User: The target is an immunity protein 63 domain-containing protein from Clostridium, possibly just one domain of it, and the binder is a nanobody.

Target: MNTIQELEAWLVKNCYSFQELTIGHHFAPEGIVIEEDGNRFNWCYSERGNKRILKSFDSEKELVDYAMDQLTADKWYKAHIIAFTFDEEKIKELEAYLSERKIGYERNDIPNYTKGRPAYRIFVFGCDIKKTEHLKARYMYA

Starting design: QVQLVESGGGLVQAGGSLRLSCAASGSLLRYNIVGWYRQAPGKQRELVAAINSGGSINYADSVKGRFTLSRDNAKNTVYLQMNSLKPEDTAVYYCNVVRIRQYWGQGTQVTVSS

Folding the sequences together gives this model.
């Protein structure tokens, strides 16, 4: 894998979420930015319109190799939220559903989301989103 | 990489005060749910004080009136002022920030001697 375009295609194929990653045609308002800028190839961090170069490379392959290492070392780059609810019984229902089907997941509750009320959340990883996206209608509180 | 650094812990006599600081890279603390949690040996991690999604601050009943959470957006730092400390406040105190995922600092020990 030698190019930013090839890296982007690999991330799509492996069901990365792009929630905190800007690359090619994918944009995140905050997080990592992978870019070519003139004759430099940069790994940056961006937040609220402010971009900071964290690492810069002379070759595209060096950037791509570095990015692959970073993005595969932290599974949260491929995390997908499938539940966000204030109803503890709904979150327990979903845990039972996922456990029965042996789908890997993680709870990530926010203890004090609004007015002291916890928000219950479940994330799945990588391409398990294809098996679980339909569950959002019931568990992403509307 | 996002990094949270707590400081200001230590040993203090009952009735004393400490101020904990949590510094973050970038403006992470400005726009997110931010708070302090603590964990005593053999107990579950519990809320101490946090800024919720609406910008209001919530305190645990056990610290209300004694602890004050504040945020300095210019320094990208969150503080926990702890007054009238009691031995039961002894714990490791953790800074927490929520975006897509939660970020936790390494913790800072607070020990209150009688």
């Amino acid at each position: 894998m030698n190019t930013i375009q090839e890296l982007e295609a690999w991330l799509v194929k492996n069901c990365y979420s792009f929630q905190e990653l800007t690359i090619g045609h994918h944009f995140a308002p905050e997080g990592i930015v992978i870019e070519e800028d003139g004759n430099r190839f940069n790994w940056c961090y961006s937040e609220r319109g402010n971009k900071r170069i964290l690492k810069s490379f002379d070759s595209e392959k060096e950037l791509v190799d570095y990015a692959m290492d970073q993005l595969t070392a932290d599974k949260w780059y491929k995390a997908h939220i499938i539940a966000f609810t204030f109803d503890e019984e709904k979150i327990k229902e979903l845990e039972a559903y996922l456990s029965e089907r042996k789908i890997g997941y993680e709870r990530n509750d926010i203890p004090n989301y609004t007015k002291g009320r916890p928000a219950y959340r479940i994330f799945v990883f990588g391409c398990d989103i294809k098996k679980t996206e339909h569950l959002k209608a019931r568990y992403m509180y509307a | 990489q996002v990094q949270l650094v707590e400081s200001g812990g230590g040993l203090v006599q009952a009735g004393g005060s400490l101020r904990l600081s949590c510094a973050a890279s970038g403006s992470l603390l400005r726009y997110n749910i931010v708070g302090w949690y603590r964990q005593a040996p053999g107990k579950q991690r519990e809320l101490v004080a946090a800024i919720n999604s609406g910008g209001s601050i919530n305190y645990a009943d056990s610290v209300k009136g004694r602890f004050t959470l504040s945020r300095d957006n210019a320094k990208n730092t969150v503080y926990l002022q702890m007054n009238s400390l009691k031995p039961e406040d002894t714990a490791v105190y953790y800074c927490n920030v929520v975006r897509i995922r939660q970020y936790w600092g390494q913790g800072t020990q607070v020990t209150v001697s009688s």

How does the design sit?

Expert: The structures and binding effects here are estimates from structure prediction, not measurements. Numbering is sequential along each chain, not an antibody scheme.

In the binder's CDR3, R99 forms a salt bridge with target E30, I100 lies against target Q19 and E20, and R101 pairs with target D74 while resting on W76. CDR2 and nearby framework residues meet the target's loop around N112, and CDR1 reaches target E47 and R48. Each step is compared with the parent, the best design so far.

User: What does N52W/V98Y do?

Expert: The predicted effect is negative. In the parent, N52 touches target N112 and T114, and V98 touches target I110. The variant has no reliable pose. Two bulky rings may crowd these sites, but their effects cannot be separated.

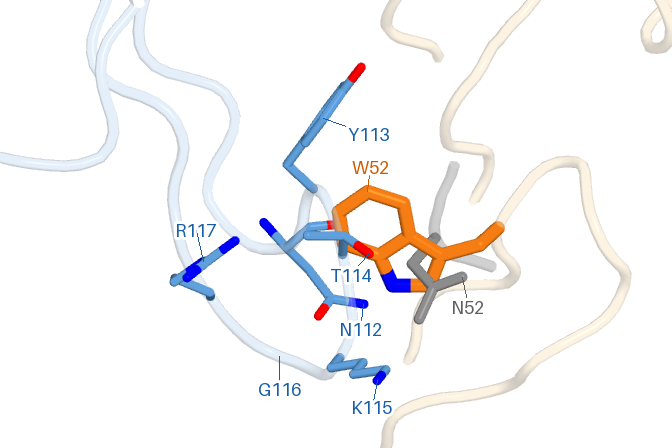
N52W beside target N112 to R117, with the old side chain gray, the new one orange and target residues blue. These views use one predicted model apiece and draw its polar contacts as dashes; only those that persist from model to model count as bonds in the text.

User: And Y31E/N58L?

Expert: Predicted binding is about the same, so the parent stays. E31 keeps the tyrosine's contact with target R48 and adds a salt bridge. L58 still touches target N112 but loses the hydrogen bonds to it and to the G116 backbone. Gains and losses may cancel.

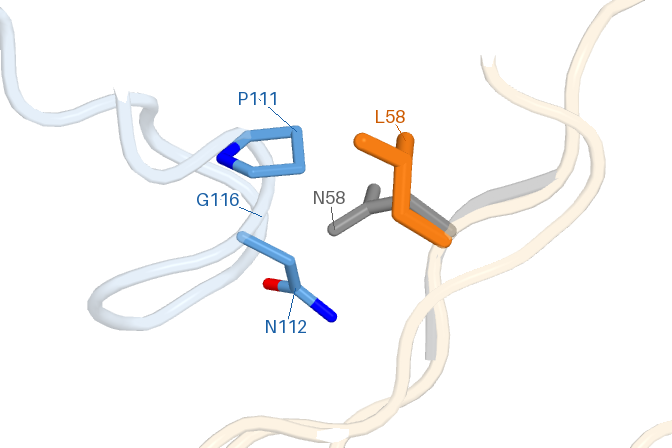
N58L with target P111, N112 and G116.

User: What about Y31E/R101F?

Expert: Predicted binding is weaker, and the pose becomes uncertain. Y31E was tolerated in the previous pair, so suspicion falls on R101F, which cannot form arginine's salt bridge with target D74.

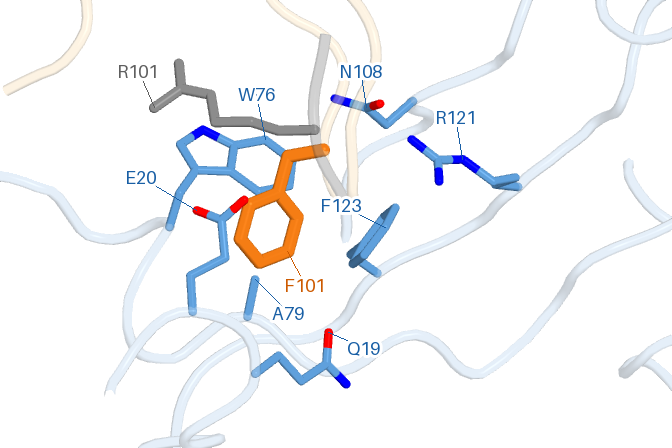
R101F near target E20, W76 and R121.

User: How does I100F fare?

Expert: The predicted effect is positive, and this becomes the parent. F100 keeps the contacts with target Q19 and E20 and the backbone hydrogen bond to R121. It also reaches target A79 and F123, apparently filling a hydrophobic patch better. Binder R101 gains a salt bridge to target E20, and binder Y103 a hydrogen bond to it.

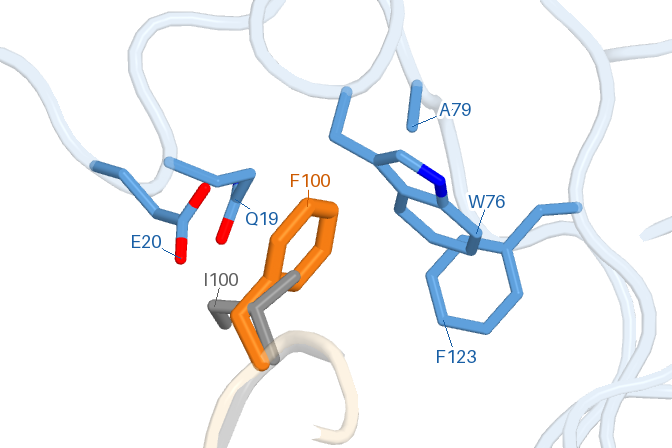
I100F with target Q19, E20, A79 and F123.

User: What happens with R101N?

Expert: Predicted binding is much weaker, with no dependable pose. Arginine bridges target E20 and D74 while lying on W76, and asparagine is probably too short and neutral to do so.

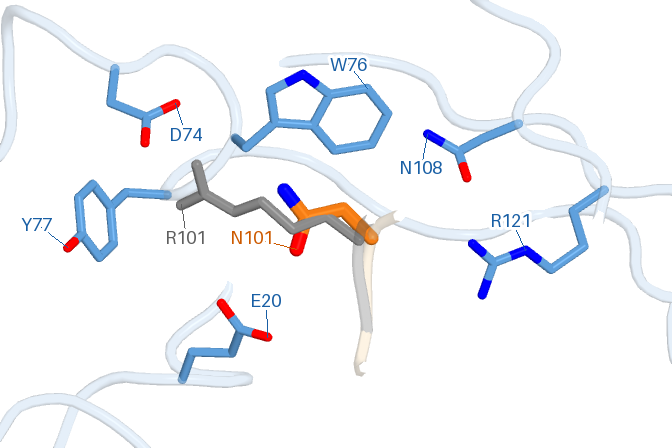
R101N with target E20, D74 and W76.

User: And F100K?

Expert: The predicted effect is strongly negative, and the binder's placement is unresolved. Lysine swaps the ring against target A79 and F123 for a flexible, charged chain, likely a poor match for that nonpolar surface.

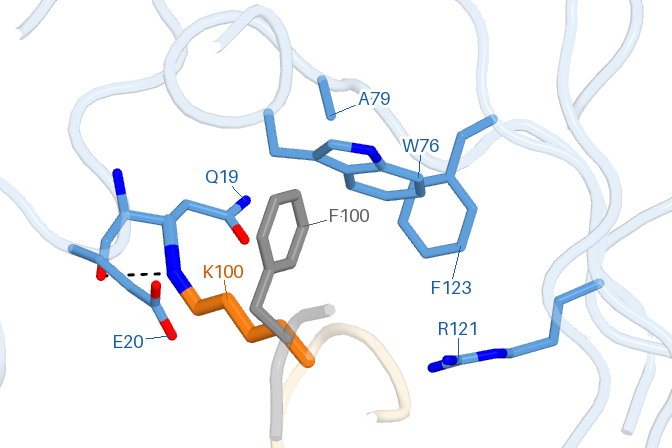
F100K with target E20, A79 and F123.

User: What does R99K/R101L give?

Expert: Much weaker predicted binding, with no trustworthy pose. In the parent, R99 pairs with target E30 and hydrogen-bonds to Y45. Lysine keeps the charge but offers fewer hydrogen bonds, while leucine at 101 cannot form either salt bridge. Either replacement could be responsible.

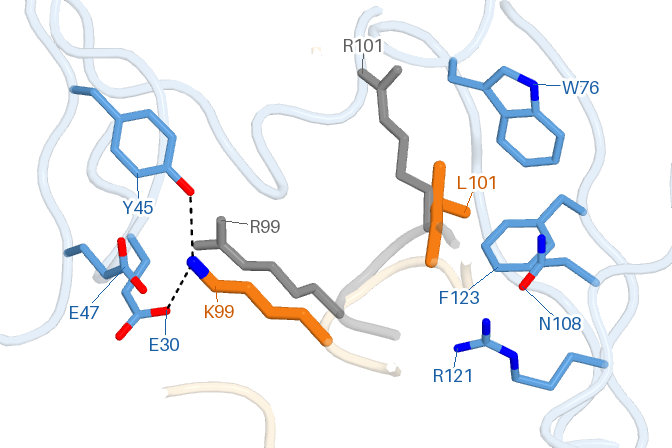
R99K/R101L with target E30, Y45, E47 and W76.

User: How about R99D/Y103F?

Expert: The predicted effect is large and negative, and no clear pose emerges. Aspartate would put a negative charge near target E30, and phenylalanine lacks the hydroxyl that Y103 can offer target E20. Both plausibly hurt.

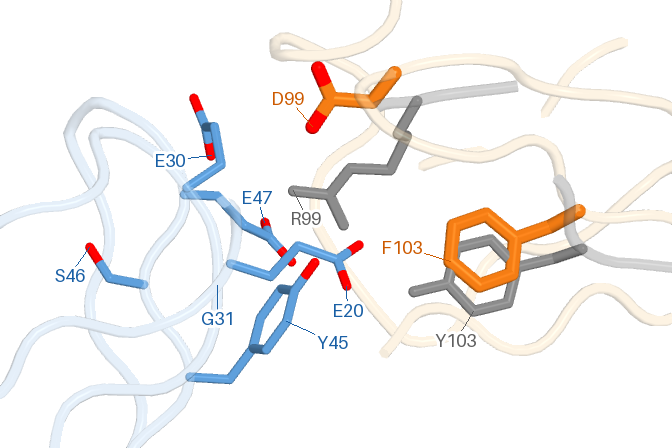
R99D/Y103F with target E20, E30 and Y45.

User: What about F100R?

Expert: Predicted binding is far weaker, and the pose is uncertain. As with lysine, a positive charge does not make up for the ring, even with target E20 nearby. The patch at target A79 and F123 seems to need a hydrophobic partner.

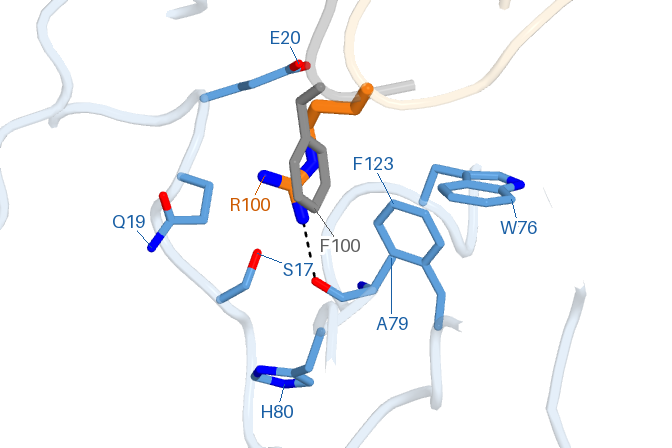
F100R with target Q19, E20, A79 and F123.

User: And R101I?

Expert: The predicted effect is strongly negative, without a reliable pose. Isoleucine might touch target W76, but offers nothing to the carboxylates of E20 and D74.

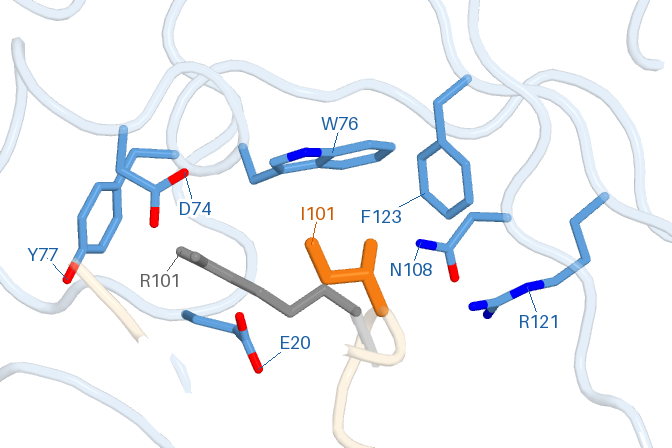
R101I with target E20, D74 and W76.

User: What does G26F/N58D do?

Expert: Predicted binding is stronger, and both replacements enter the parent. G26 only grazes target E47 and R52, whereas F26 rests on target Y45. D58 keeps the hydrogen bond to target N112 and the contact with K115, but loses the bond to the G116 backbone. Its charge may suit K115, though no salt bridge appears. This step cannot divide the credit.

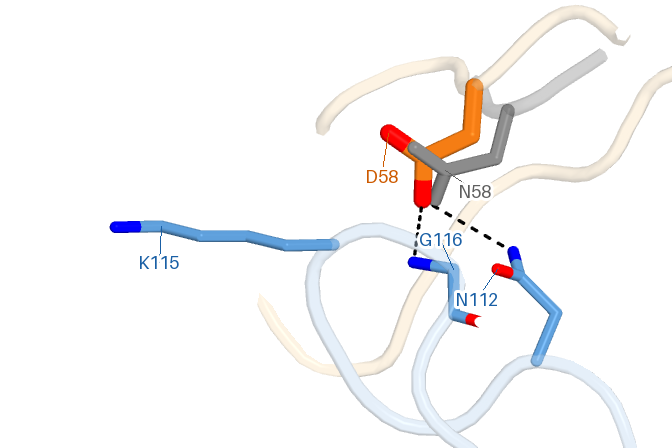
N58D with target N112, K115 and G116.

User: And S56D?

Expert: The predicted effect is neutral, so the parent stays. Neither serine nor aspartate makes lasting contact with the target here, which probably explains it.

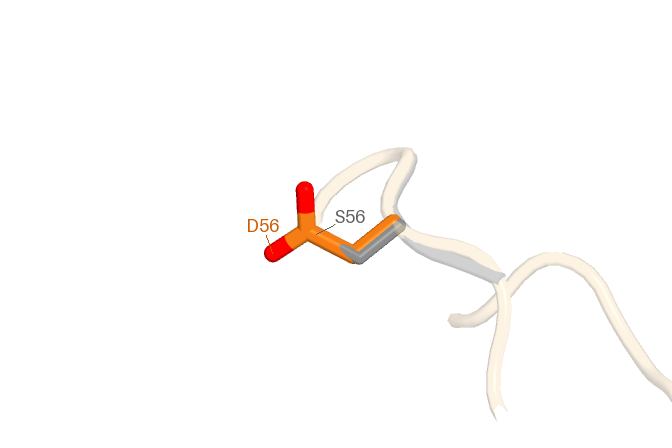
S56D, with no target residue close enough to be drawn.

User: How does L29I/Y103K fare?

Expert: Predicted binding is much weaker. I29 loses leucine's contact with target R48, and K103 loses tyrosine's hydrogen bond to target E20. Binder R30 also comes close to target R48, a potentially repulsive pairing. Neither replacement can be singled out.

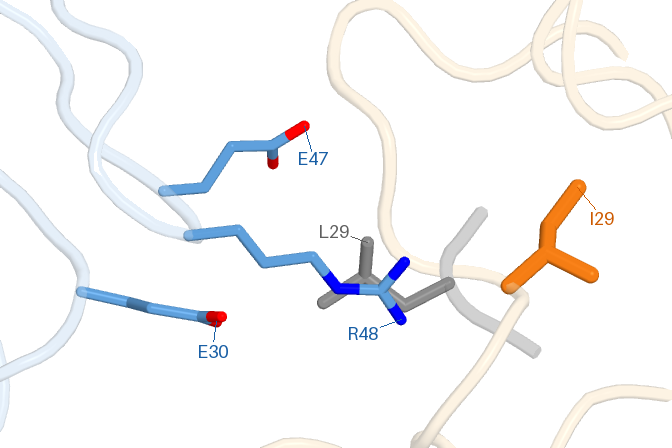
L29I with target E30, E47 and R48.

User: What about R101G?

Expert: The predicted effect is strongly negative, with no settled pose. Glycine removes the side chain that engages target E20, D74 and W76, and may also loosen the loop.

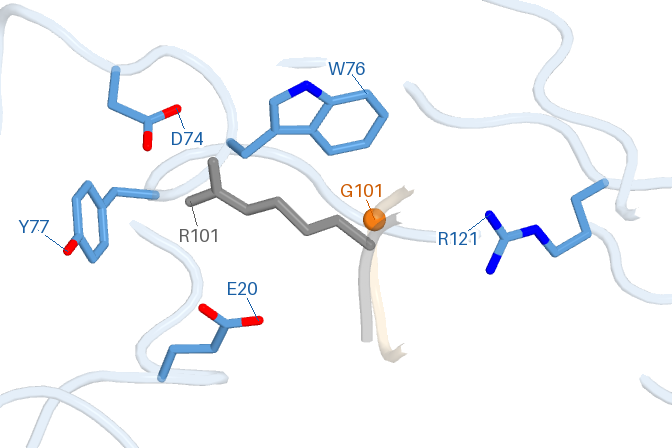
R101G with target E20, D74 and W76.

User: And N52L/R101K?

Expert: Predicted binding is far weaker. L52 sits against target N112, T114 and K115, which asparagine only brushes. K101 keeps the contact with target W76 but loses both salt bridges, and CDR1 loses contacts with target Y45 and E47. Charge alone may not suffice at 101, although N52L could share the blame.

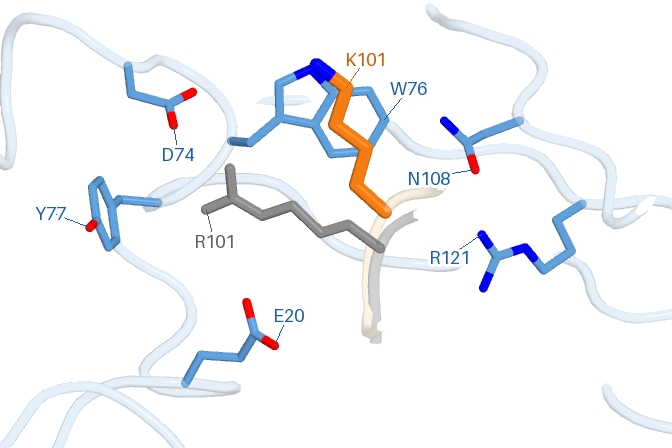
R101K with target E20, D74 and W76.

User: What happens with Q102P?

Expert: The predicted effect is positive, making this the parent. Glutamine's hydrogen bonds to target N108 and the D109 backbone give way to proline nestling against target W76 and N108. Binder I33, L47 and A50 gain contact with target P111, while Y37 loses it. The snug ring, perhaps with a stiffer CDR3, seems to outweigh the lost bonds.

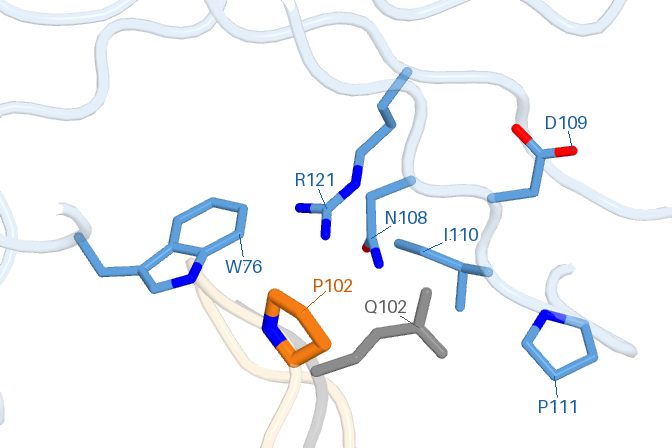
Q102P with target W76, N108 and D109.

User: And F26G?

Expert: Predicted binding is essentially unchanged, so F26 stays. The ring touches target Y45, E47 and R52, while glycine only skims E47. Those contacts appear dispensable, hinting that N58D supplied the earlier gain, though the parent has changed since then.

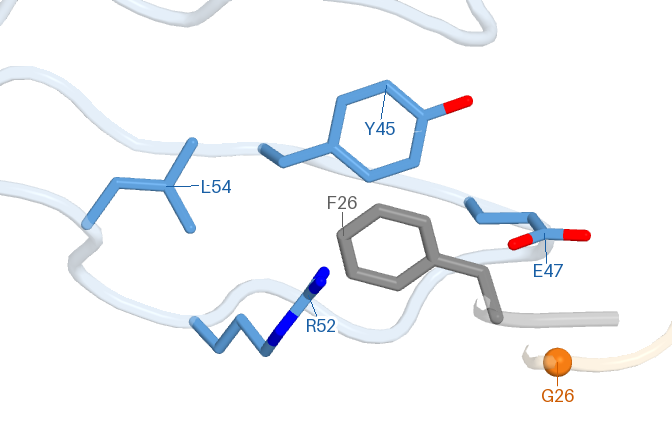
F26G with target Y45, E47 and R52.

User: Which design comes out best?

Expert: The one carrying G26F/N58D/I100F/Q102P. Its predicted binding is much stronger than the starting design's, and its interface is modelled with confidence.

Final design: QVQLVESGGGLVQAGGSLRLSCAASFSLLRYNIVGWYRQAPGKQRELVAAINSGGSIDYADSVKGRFTLSRDNAKNTVYLQMNSLKPEDTAVYYCNVVRFRPYWGQGTQVTVSS

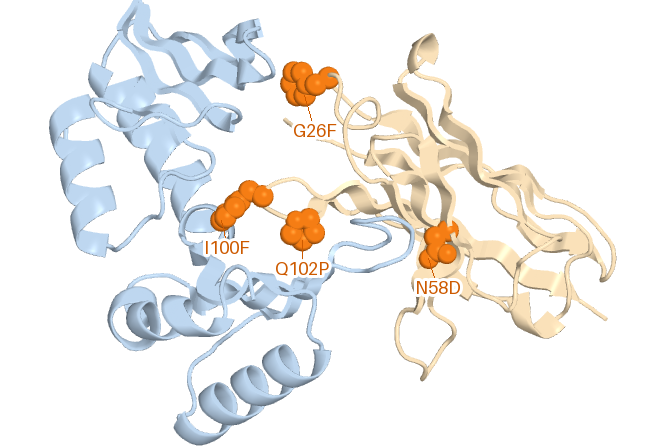
The final complex, with the target pale blue, the binder pale orange and side chains that differ from the start as orange spheres.

User: What does this target want from a binder?

Expert: The predictions favor an interface built around CDR3. Binder position 100 does best with an aromatic ring against target A79, I81 and F123. Position 101 wants arginine, spanning target E20 and D74 over W76, and proline suits 102, against target W76 and N108. R99, paired with target E30 and E47, and Y103, bonded to target E20, look worth keeping, though they were only replaced alongside other residues. Aspartate at 58 appears to suit the target's N112 loop, while 26 and 56 tolerated the replacements tried.

The predictions argue against a positive charge at 100, replacing R101, and placing large aromatic rings at 52 and 98 together.